# Fitting a minibinder to a head completion nuclease

How do you cover an oily patch of protein when charged groups sit right beside it? Nonpolar side chains benefit from burial, while charged ones need new partners to replace the water they lose. Our target, the head completion nuclease from Caudoviricetes, presents this mixture across its helices and strands.

Target sequence: MAKRFNSGVFVPTNPSKYKGTSNPKYRSAWELTFCQVCDKHPSIIEWAYEILTIPYQNPFTGLWHKYIPDFLVMYMDANGKKHCELVEIKPNSQAVSEAARSRADKEAVLINEAKWAAARVFCKQRGMKFRIMTEHDLYTTAKNNGKPKKPKAARKPRKR

The starting minibinder, 91 residues long: MNPNVEFLERDFPDASDETLIYAIFWMIRSLQPSIEEALDLAKFLYDKSKSDEVFDYVYDRLDELADEEDEEFYRELKRRVRRWRRRYRRR

Co-folded model of the target and the binder:
Amino acid sequence: MAKRFNSGVFVPTNPSKYKGTSNPKYRSAWELTFCQVCDKHPSIIEWAYEILTIPYQNPFTGLWHKYIPDFLVMYMDANGKKHCELVEIKPNSQAVSEAARSRADKEAVLINEAKWAAARVFCKQRGMKFRIMTEHDLYTTAKNNGKPKKPKAARKPRKR
Amino acid sequence: MNPNVEFLERDFPDASDETLIYAIFWMIRSLQPSIEEALDLAKFLYDKSKSDEVFDYVYDRLDELADEEDEEFYRELKRRVRRWRRRYRRR
Repeated sequence: MAKRFNSGVFVPTNPSKYKGTSNPKYRSAWELTFCQVCDKHPSIIEWAYEILTIPYQNPFTGLWHKYIPDFLVMYMDANGKKHCELVEIKPNSQAVSEAARSRADKEAVLINEAKWAAARVFCKQRGMKFRIMTEHDLYTTAKNNGKPKKPKAARKPRKR
Repeated sequence: MNPNVEFLERDFPDASDETLIYAIFWMIRSLQPSIEEALDLAKFLYDKSKSDEVFDYVYDRLDELADEEDEEFYRELKRRVRRWRRRYRRR
């Protein structure tokens, strides 16, 4: 393979908004789309790629490791409130425990949960938001005529 | 008129349905537009895609977000999108 699936380097067209130390690297259509939104949307004040390091403990070894979230974004919402948000873009198979089948995948889910728990504490202490964005495949829901639909985790009792 | 629709028209003129859905849902979830502005984004998506499959996915995403984030907002948005789409389908 000549390069990673949908991989490349994003060159900001509005470099005054971009505060990263190097140009973003994207490995999926979703990462590229997010770069394009950050670069061009007028509500985005500043953004950066892989700018923060958050320590977390590996739940299996107890050893300390480093987590670097994908994006840091400052934006203005429709009510005029500023937000600072850490964004992680992650494949659904590594974000949801129900999708994990192998022992290695189950361990990766638990490690990701430890990373994200540390990120939530980090963000809460600083008045920031933490958001995990998963990739969606239009064909999984609408075109899956012969396969069971992706199960949804129970979040609250269904009404009616 | 709607600045988020104008943004998509200007900067994503040839975007795939997948890209538009991703951008629209990030904008709705993060920028927290009014329900009328969010409805305009859904109308824009339908006008570009004209696909029942895309909107089956949109309804599923709105149900998920109602469960996970803001039940009142996303249930109402879903109701308005369904009502508008019914009226729009054949005029």

All structures and binding effects here come from computation, not measurement. Each mutant is made from, and compared with, the best design so far, which we call the template. Substitutions always refer to the binder.

## 1. L45I

In the L45I variant, predicted recognition of the target is better. Neither leucine nor isoleucine at this helix 3 position makes steady contact with the target, so the contacts do not explain the gain. The mutant becomes the template.

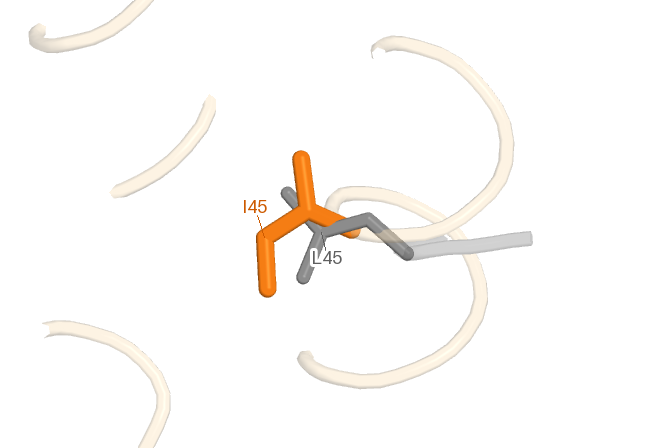
L45I, with the old side chain gray and the new one orange; target residues, blue in other close-ups, are too distant to appear. Dashes in these pictures mark polar contacts in a single prediction; the text follows the consensus of the predictions, so the two can differ.

## 2. T19D, D60N and R61K

The model says T19D, D60N and R61K together strengthen the interface. On binder helix 2, Asp19 rests against target Thr33, as threonine did. On helix 4, position 60 trades a glancing contact with target Lys150 for one with Gly146, and position 61 has no steady partner before or after. No single substitution can claim the gain, and all three join the template.

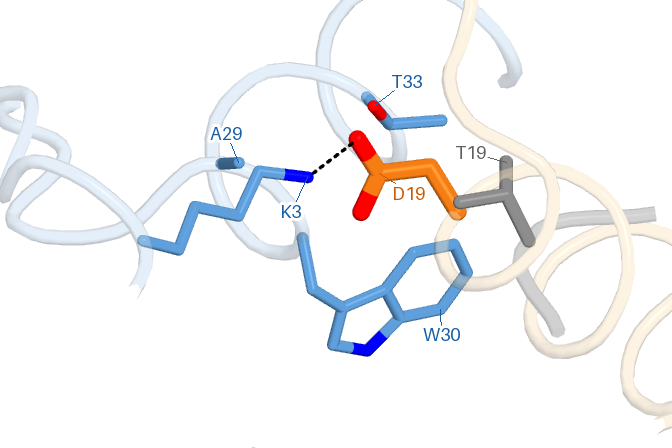
T19D beside target Lys3, Ala29, Trp30 and Thr33.

## 3. Y22M

Y22M is a probable improvement in modelled binding. In the template, Tyr22 on helix 2 leans only on target Trp30, whereas methionine also reaches Thr33, Phe34 and Met133. The binder shifts, losing contacts between its Glu18 and target Leu138, and between its Tyr57 and target Thr141.

A flexible, nonpolar chain may fit this oily patch more comfortably than a rigid ring. Tyrosine touched the same residues in the starting design, so fit may matter more than reach. Met22 is carried forward.

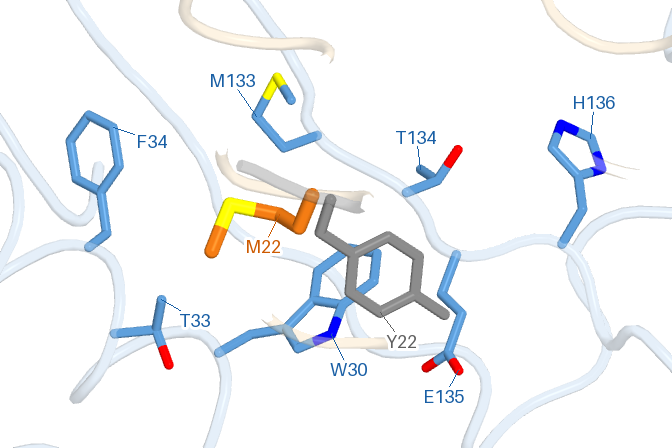
Y22M among target Trp30, Thr33, Phe34 and Met133.

## 4. F7Y, R29M and Y57W

Once F7Y, R29M and Y57W are in the sequence, affinity is expected to be far lower. Binder Tyr7 keeps phenylalanine's contact with target His41 but loses Val37 and Lys40. Binder Met29 removes a positive charge beside target Arg131, gains a backbone hydrogen bond to it and touches Met133. Binder Trp57 reaches target Thr141 as well as Leu138.

The pose shifts, and binder Asn4 loses its hydrogen bond to target His41. This mutant alone cannot assign blame, and the template stands.

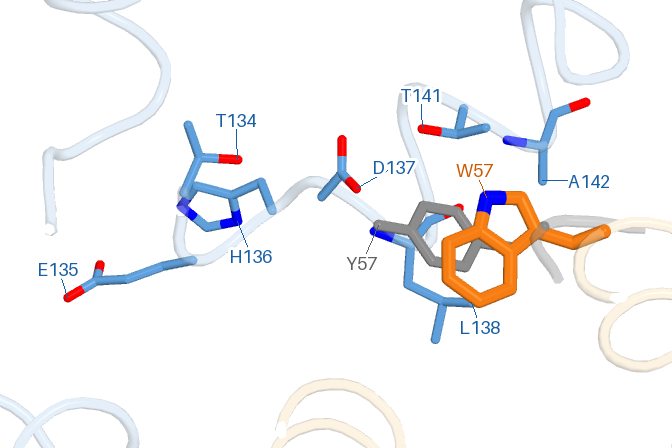
Y57W near target His136, Leu138 and Thr141.

## 5. E71D

In the E71D variant, predicted recognition is intact. Glu71, on binder helix 5, only grazes target Arg158, and the shorter aspartate has no steady partner. That peripheral contact apparently matters little. The substitution is not kept.

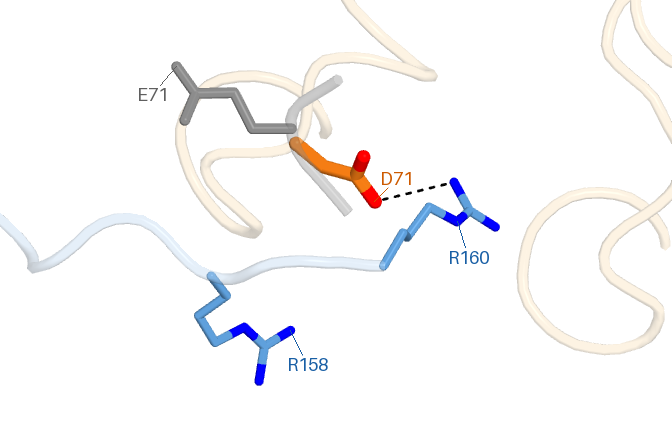
E71D near target Arg158 and Arg160.

## 6. F12A, L31K and N60F

The model says F12A, L31K and N60F greatly weaken the interface, leaving no reliable placement for the binder. In the template, the loop residue Phe12 covers target Thr33, Gln36 and Val37. Binder Leu31 nestles against target His41, Ser43 and Tyr75, while binder Asn60 just brushes target Pro148. Removing a ring and charging a packed position could both hurt, but their effects are entangled here. None is kept.

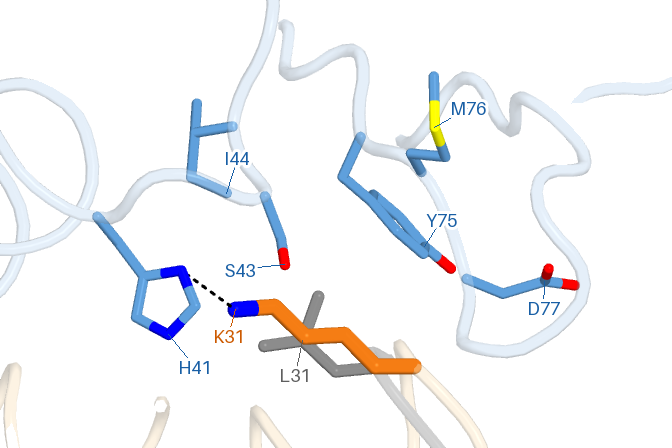
L31K beside target His41, Ser43 and Tyr75.

## 7. S30T

S30T is a probable, and severe, impairment of modelled binding. Ser30, on binder helix 2, sits against target Tyr75 and hydrogen-bonds to Glu85 and Arg131. Threonine also has a hydroxyl, yet the model finds no convincing complex. Its extra methyl may crowd a tight polar site, and its branching suits helices poorly. Serine stays.

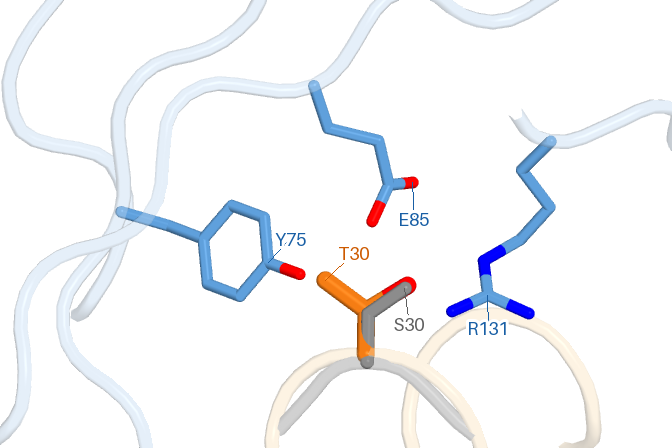
S30T laid onto the earlier design's pose, with target Tyr75, Glu85 and Arg131.

## 8. D19A

With D19A in place, affinity is expected to be about unchanged. Alanine still touches target Thr33 but gives up aspartate's hydrogen bond to it and the contact with Ala29. The binder shifts, and its Asp17 gains a hydrogen bond to target Tyr139, which may compensate. The template keeps Asp19, though it looks dispensable.

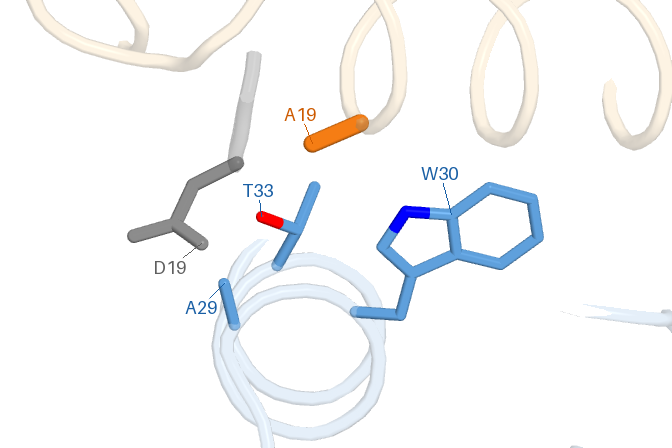
D19A beside target Ala29, Trp30 and Thr33.

## 9. F7Y

In the F7Y variant, predicted recognition is far poorer. Phe7, on binder helix 1, lies against target Val37, Lys40 and His41, and tyrosine loses the valine. The added hydroxyl is costly to bury and may draw the ring away from that nonpolar surface. This substitution could account for much of mutant 4's decline, and it is dropped.

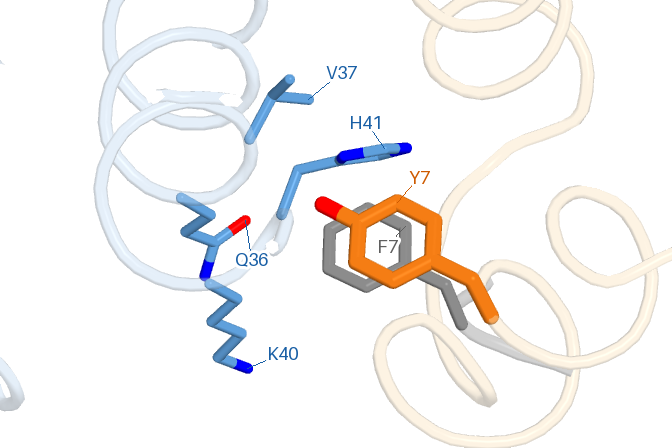
F7Y against target Gln36, Val37, Lys40 and His41.

## 10. S30W

The model says S30W sharply weakens the interface, and it cannot settle on a bound arrangement. Tryptophan removes the hydroxyl facing target Glu85 and Arg131 and probably overfills the space beside Tyr75. The template is unchanged.

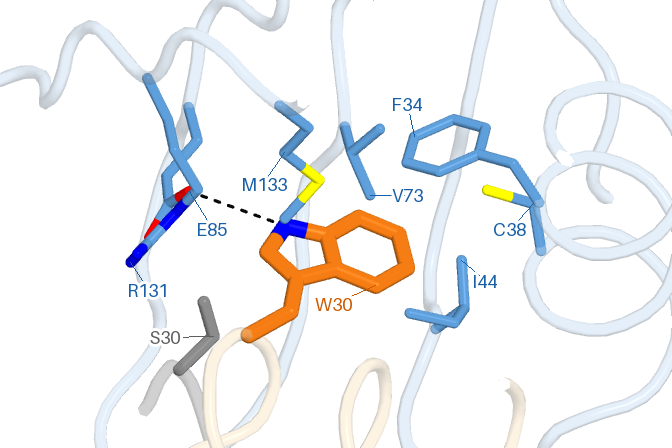
S30W among target Phe34, Ile44, Glu85, Arg131 and Met133.

## 11. D63E

D63E is a probable wash for computed binding. This helix 4 position keeps its charge and has no lasting target contact with either side chain. Binder Glu18 picks up target Leu138 without evident benefit, and Asp63 stays.

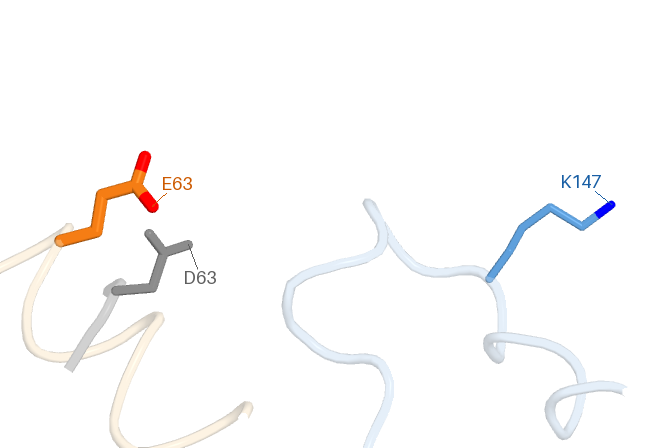
D63E near target Lys147.

## 12. W26V

Once W26V is in the sequence, predicted affinity is far lower. Trp26, on binder helix 2, spans target Phe34, Val37, Ile44, Tyr75 and Met133 and hydrogen-bonds to Glu85. Valine gains target Trp30 in a shifted pose but loses Ile44, Tyr75 and the hydrogen bond.

Tryptophan seems to meet both of this site's demands, with a broad ring for the oily surface and an NH for the neighboring acid. It remains in the template.

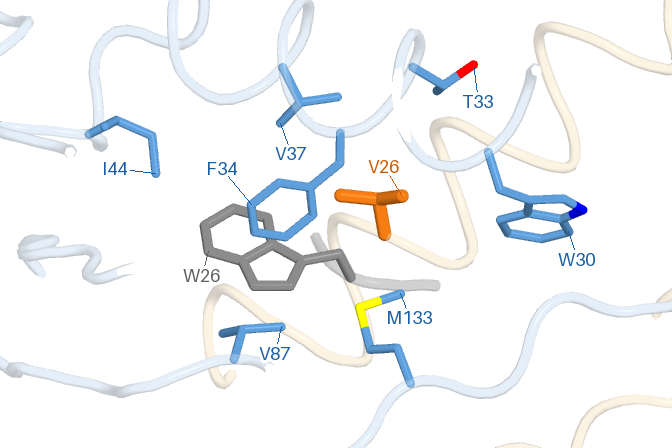
W26V among target Trp30, Phe34, Val37, Ile44 and Met133.

## 13. Y57V

In the Y57V variant, modelled recognition holds about level. Tyr57, on binder helix 4, touches target Leu138, while valine meets Tyr139 instead. As the pose adjusts, binder Lys61 takes over target Leu138, which may explain why this ring is expendable. With no gain, Tyr57 stays.

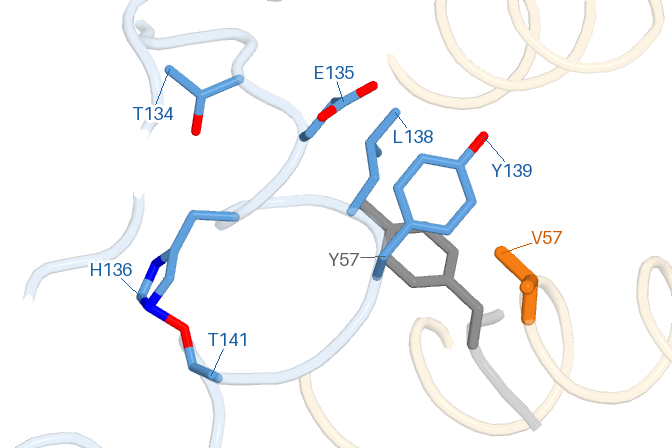
Y57V near target His136, Leu138 and Tyr139.

## 14. E18V, P33R and K61H

According to the model, E18V, P33R and K61H weaken the interface greatly. Binder Val18 removes a negative charge near target Glu135 but only skims Trp30, Leu138 and Tyr139. In a binder loop, Arg33 touches target Ala78 more fully than proline did, while bringing a positive charge close to Lys129. Binder His61 loses lysine's faint contact with target His136.

The shifted binder also loses hydrogen bonds from its Ser30 to target Arg131 and from its Leu31 backbone to target Ala78. Disturbing the nearby loop is a plausible cause, but P33R is not tested alone. The template stands.

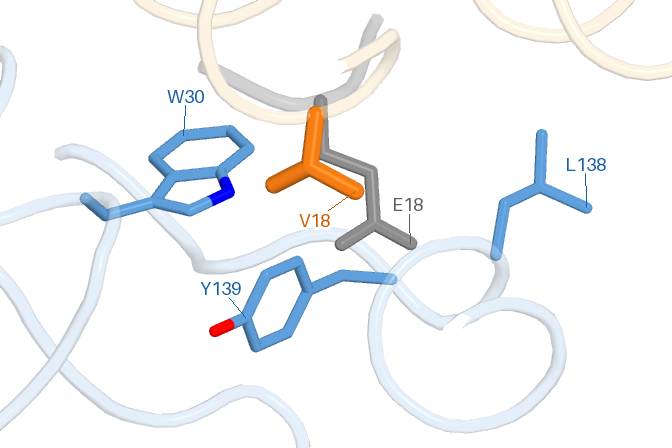
E18V, with the old binder laid onto the new pose, near target Trp30, Leu138 and Tyr139.

## 15. S30N

For S30N, the prediction is a large impairment. Asparagine keeps serine's hydrogen bonds to target Glu85 and Arg131 and adds one to Tyr75. However, the binder moves, and its Trp26 loses target Val37. Threonine, tryptophan and asparagine are all larger than serine, suggesting that space matters more here than extra hydrogen bonding. Ser30 is retained.

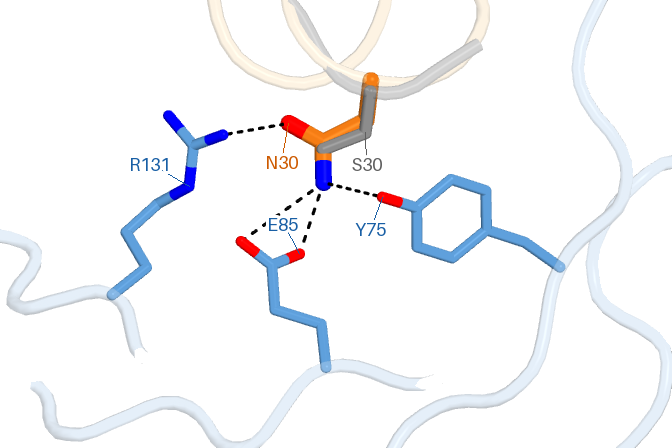
S30N beside target Tyr75, Glu85 and Arg131.

## 16. L31K

With L31K alone, affinity is expected to be far lower, and no trustworthy complex emerges. Leu31, on binder helix 2, fits against target His41, Ser43 and Tyr75, and its backbone hydrogen-bonds to that of target Ala78. Lysine probably brings a charge where it is poorly accommodated. This substitution suffices for a collapse like mutant 6's, without clearing that mutant's other changes. It is discarded.

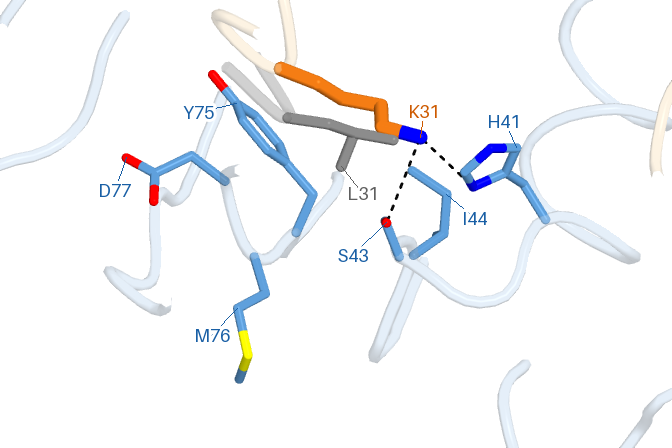
L31K with target His41, Ser43, Ile44 and Tyr75.

## 17. M22K, L31M and Y57H

In the variant carrying M22K, L31M and Y57H, predicted recognition is far poorer. Binder Lys22 keeps target Trp30 but leaves Thr33, Phe34 and Met133, hydrogen-bonding instead to the Glu135 backbone. Binder Met31 preserves the backbone bond while swapping target Tyr75 for Ile44, and binder His57 adds target Tyr139 to Leu138.

In the shifted pose, binder Trp26 also loses target Tyr75. Uncovering these nonpolar surfaces probably hurts, though no substitution is isolated. None is carried forward.

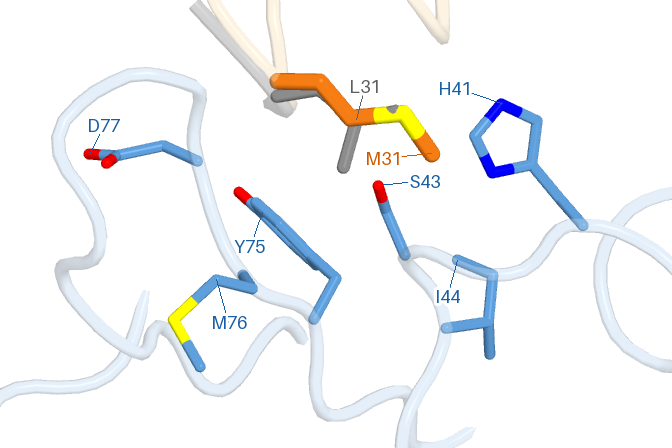
L31M beside target His41, Ser43, Ile44 and Tyr75.

## What this target wants

The best design is mutant 3, which carries T19D, Y22M, L45I, D60N and R61K. Its interface is modelled with confidence, and its predicted binding is far better than the starting design's.

Final sequence: MNPNVEFLERDFPDASDEDLIMAIFWMIRSLQPSIEEALDLAKFIYDKSKSDEVFDYVYNKLDELADEEDEEFYRELKRRVRRWRRRYRRR

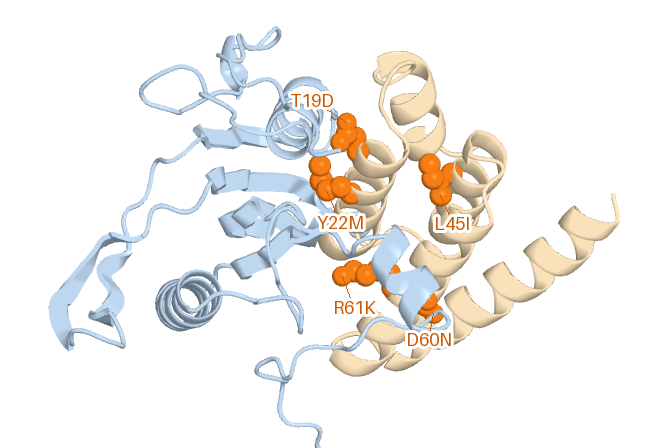
The final complex, with the target pale blue, the binder pale orange and side chains that differ from the start as orange spheres.

The predictions favor an interface carried by binder helix 2. Flexible, nonpolar Met22 covers the patch around target Trp30 and Phe34, and the binder's large Trp26 links the oily surface to target Glu85. Position 30 calls for a small serine facing target Glu85 and Arg131, and position 31 for an uncharged leucine against target Tyr75. From helix 1, Phe7 adds a nonpolar ring over target Val37.

Binder positions 19, 57, 63 and 71 tolerate the single substitutions tried. What the predictions advise avoiding is a hydroxyl on the ring at 7, a small side chain at 26, extra bulk at 30, and a positive charge at 31 or, less certainly, at 22.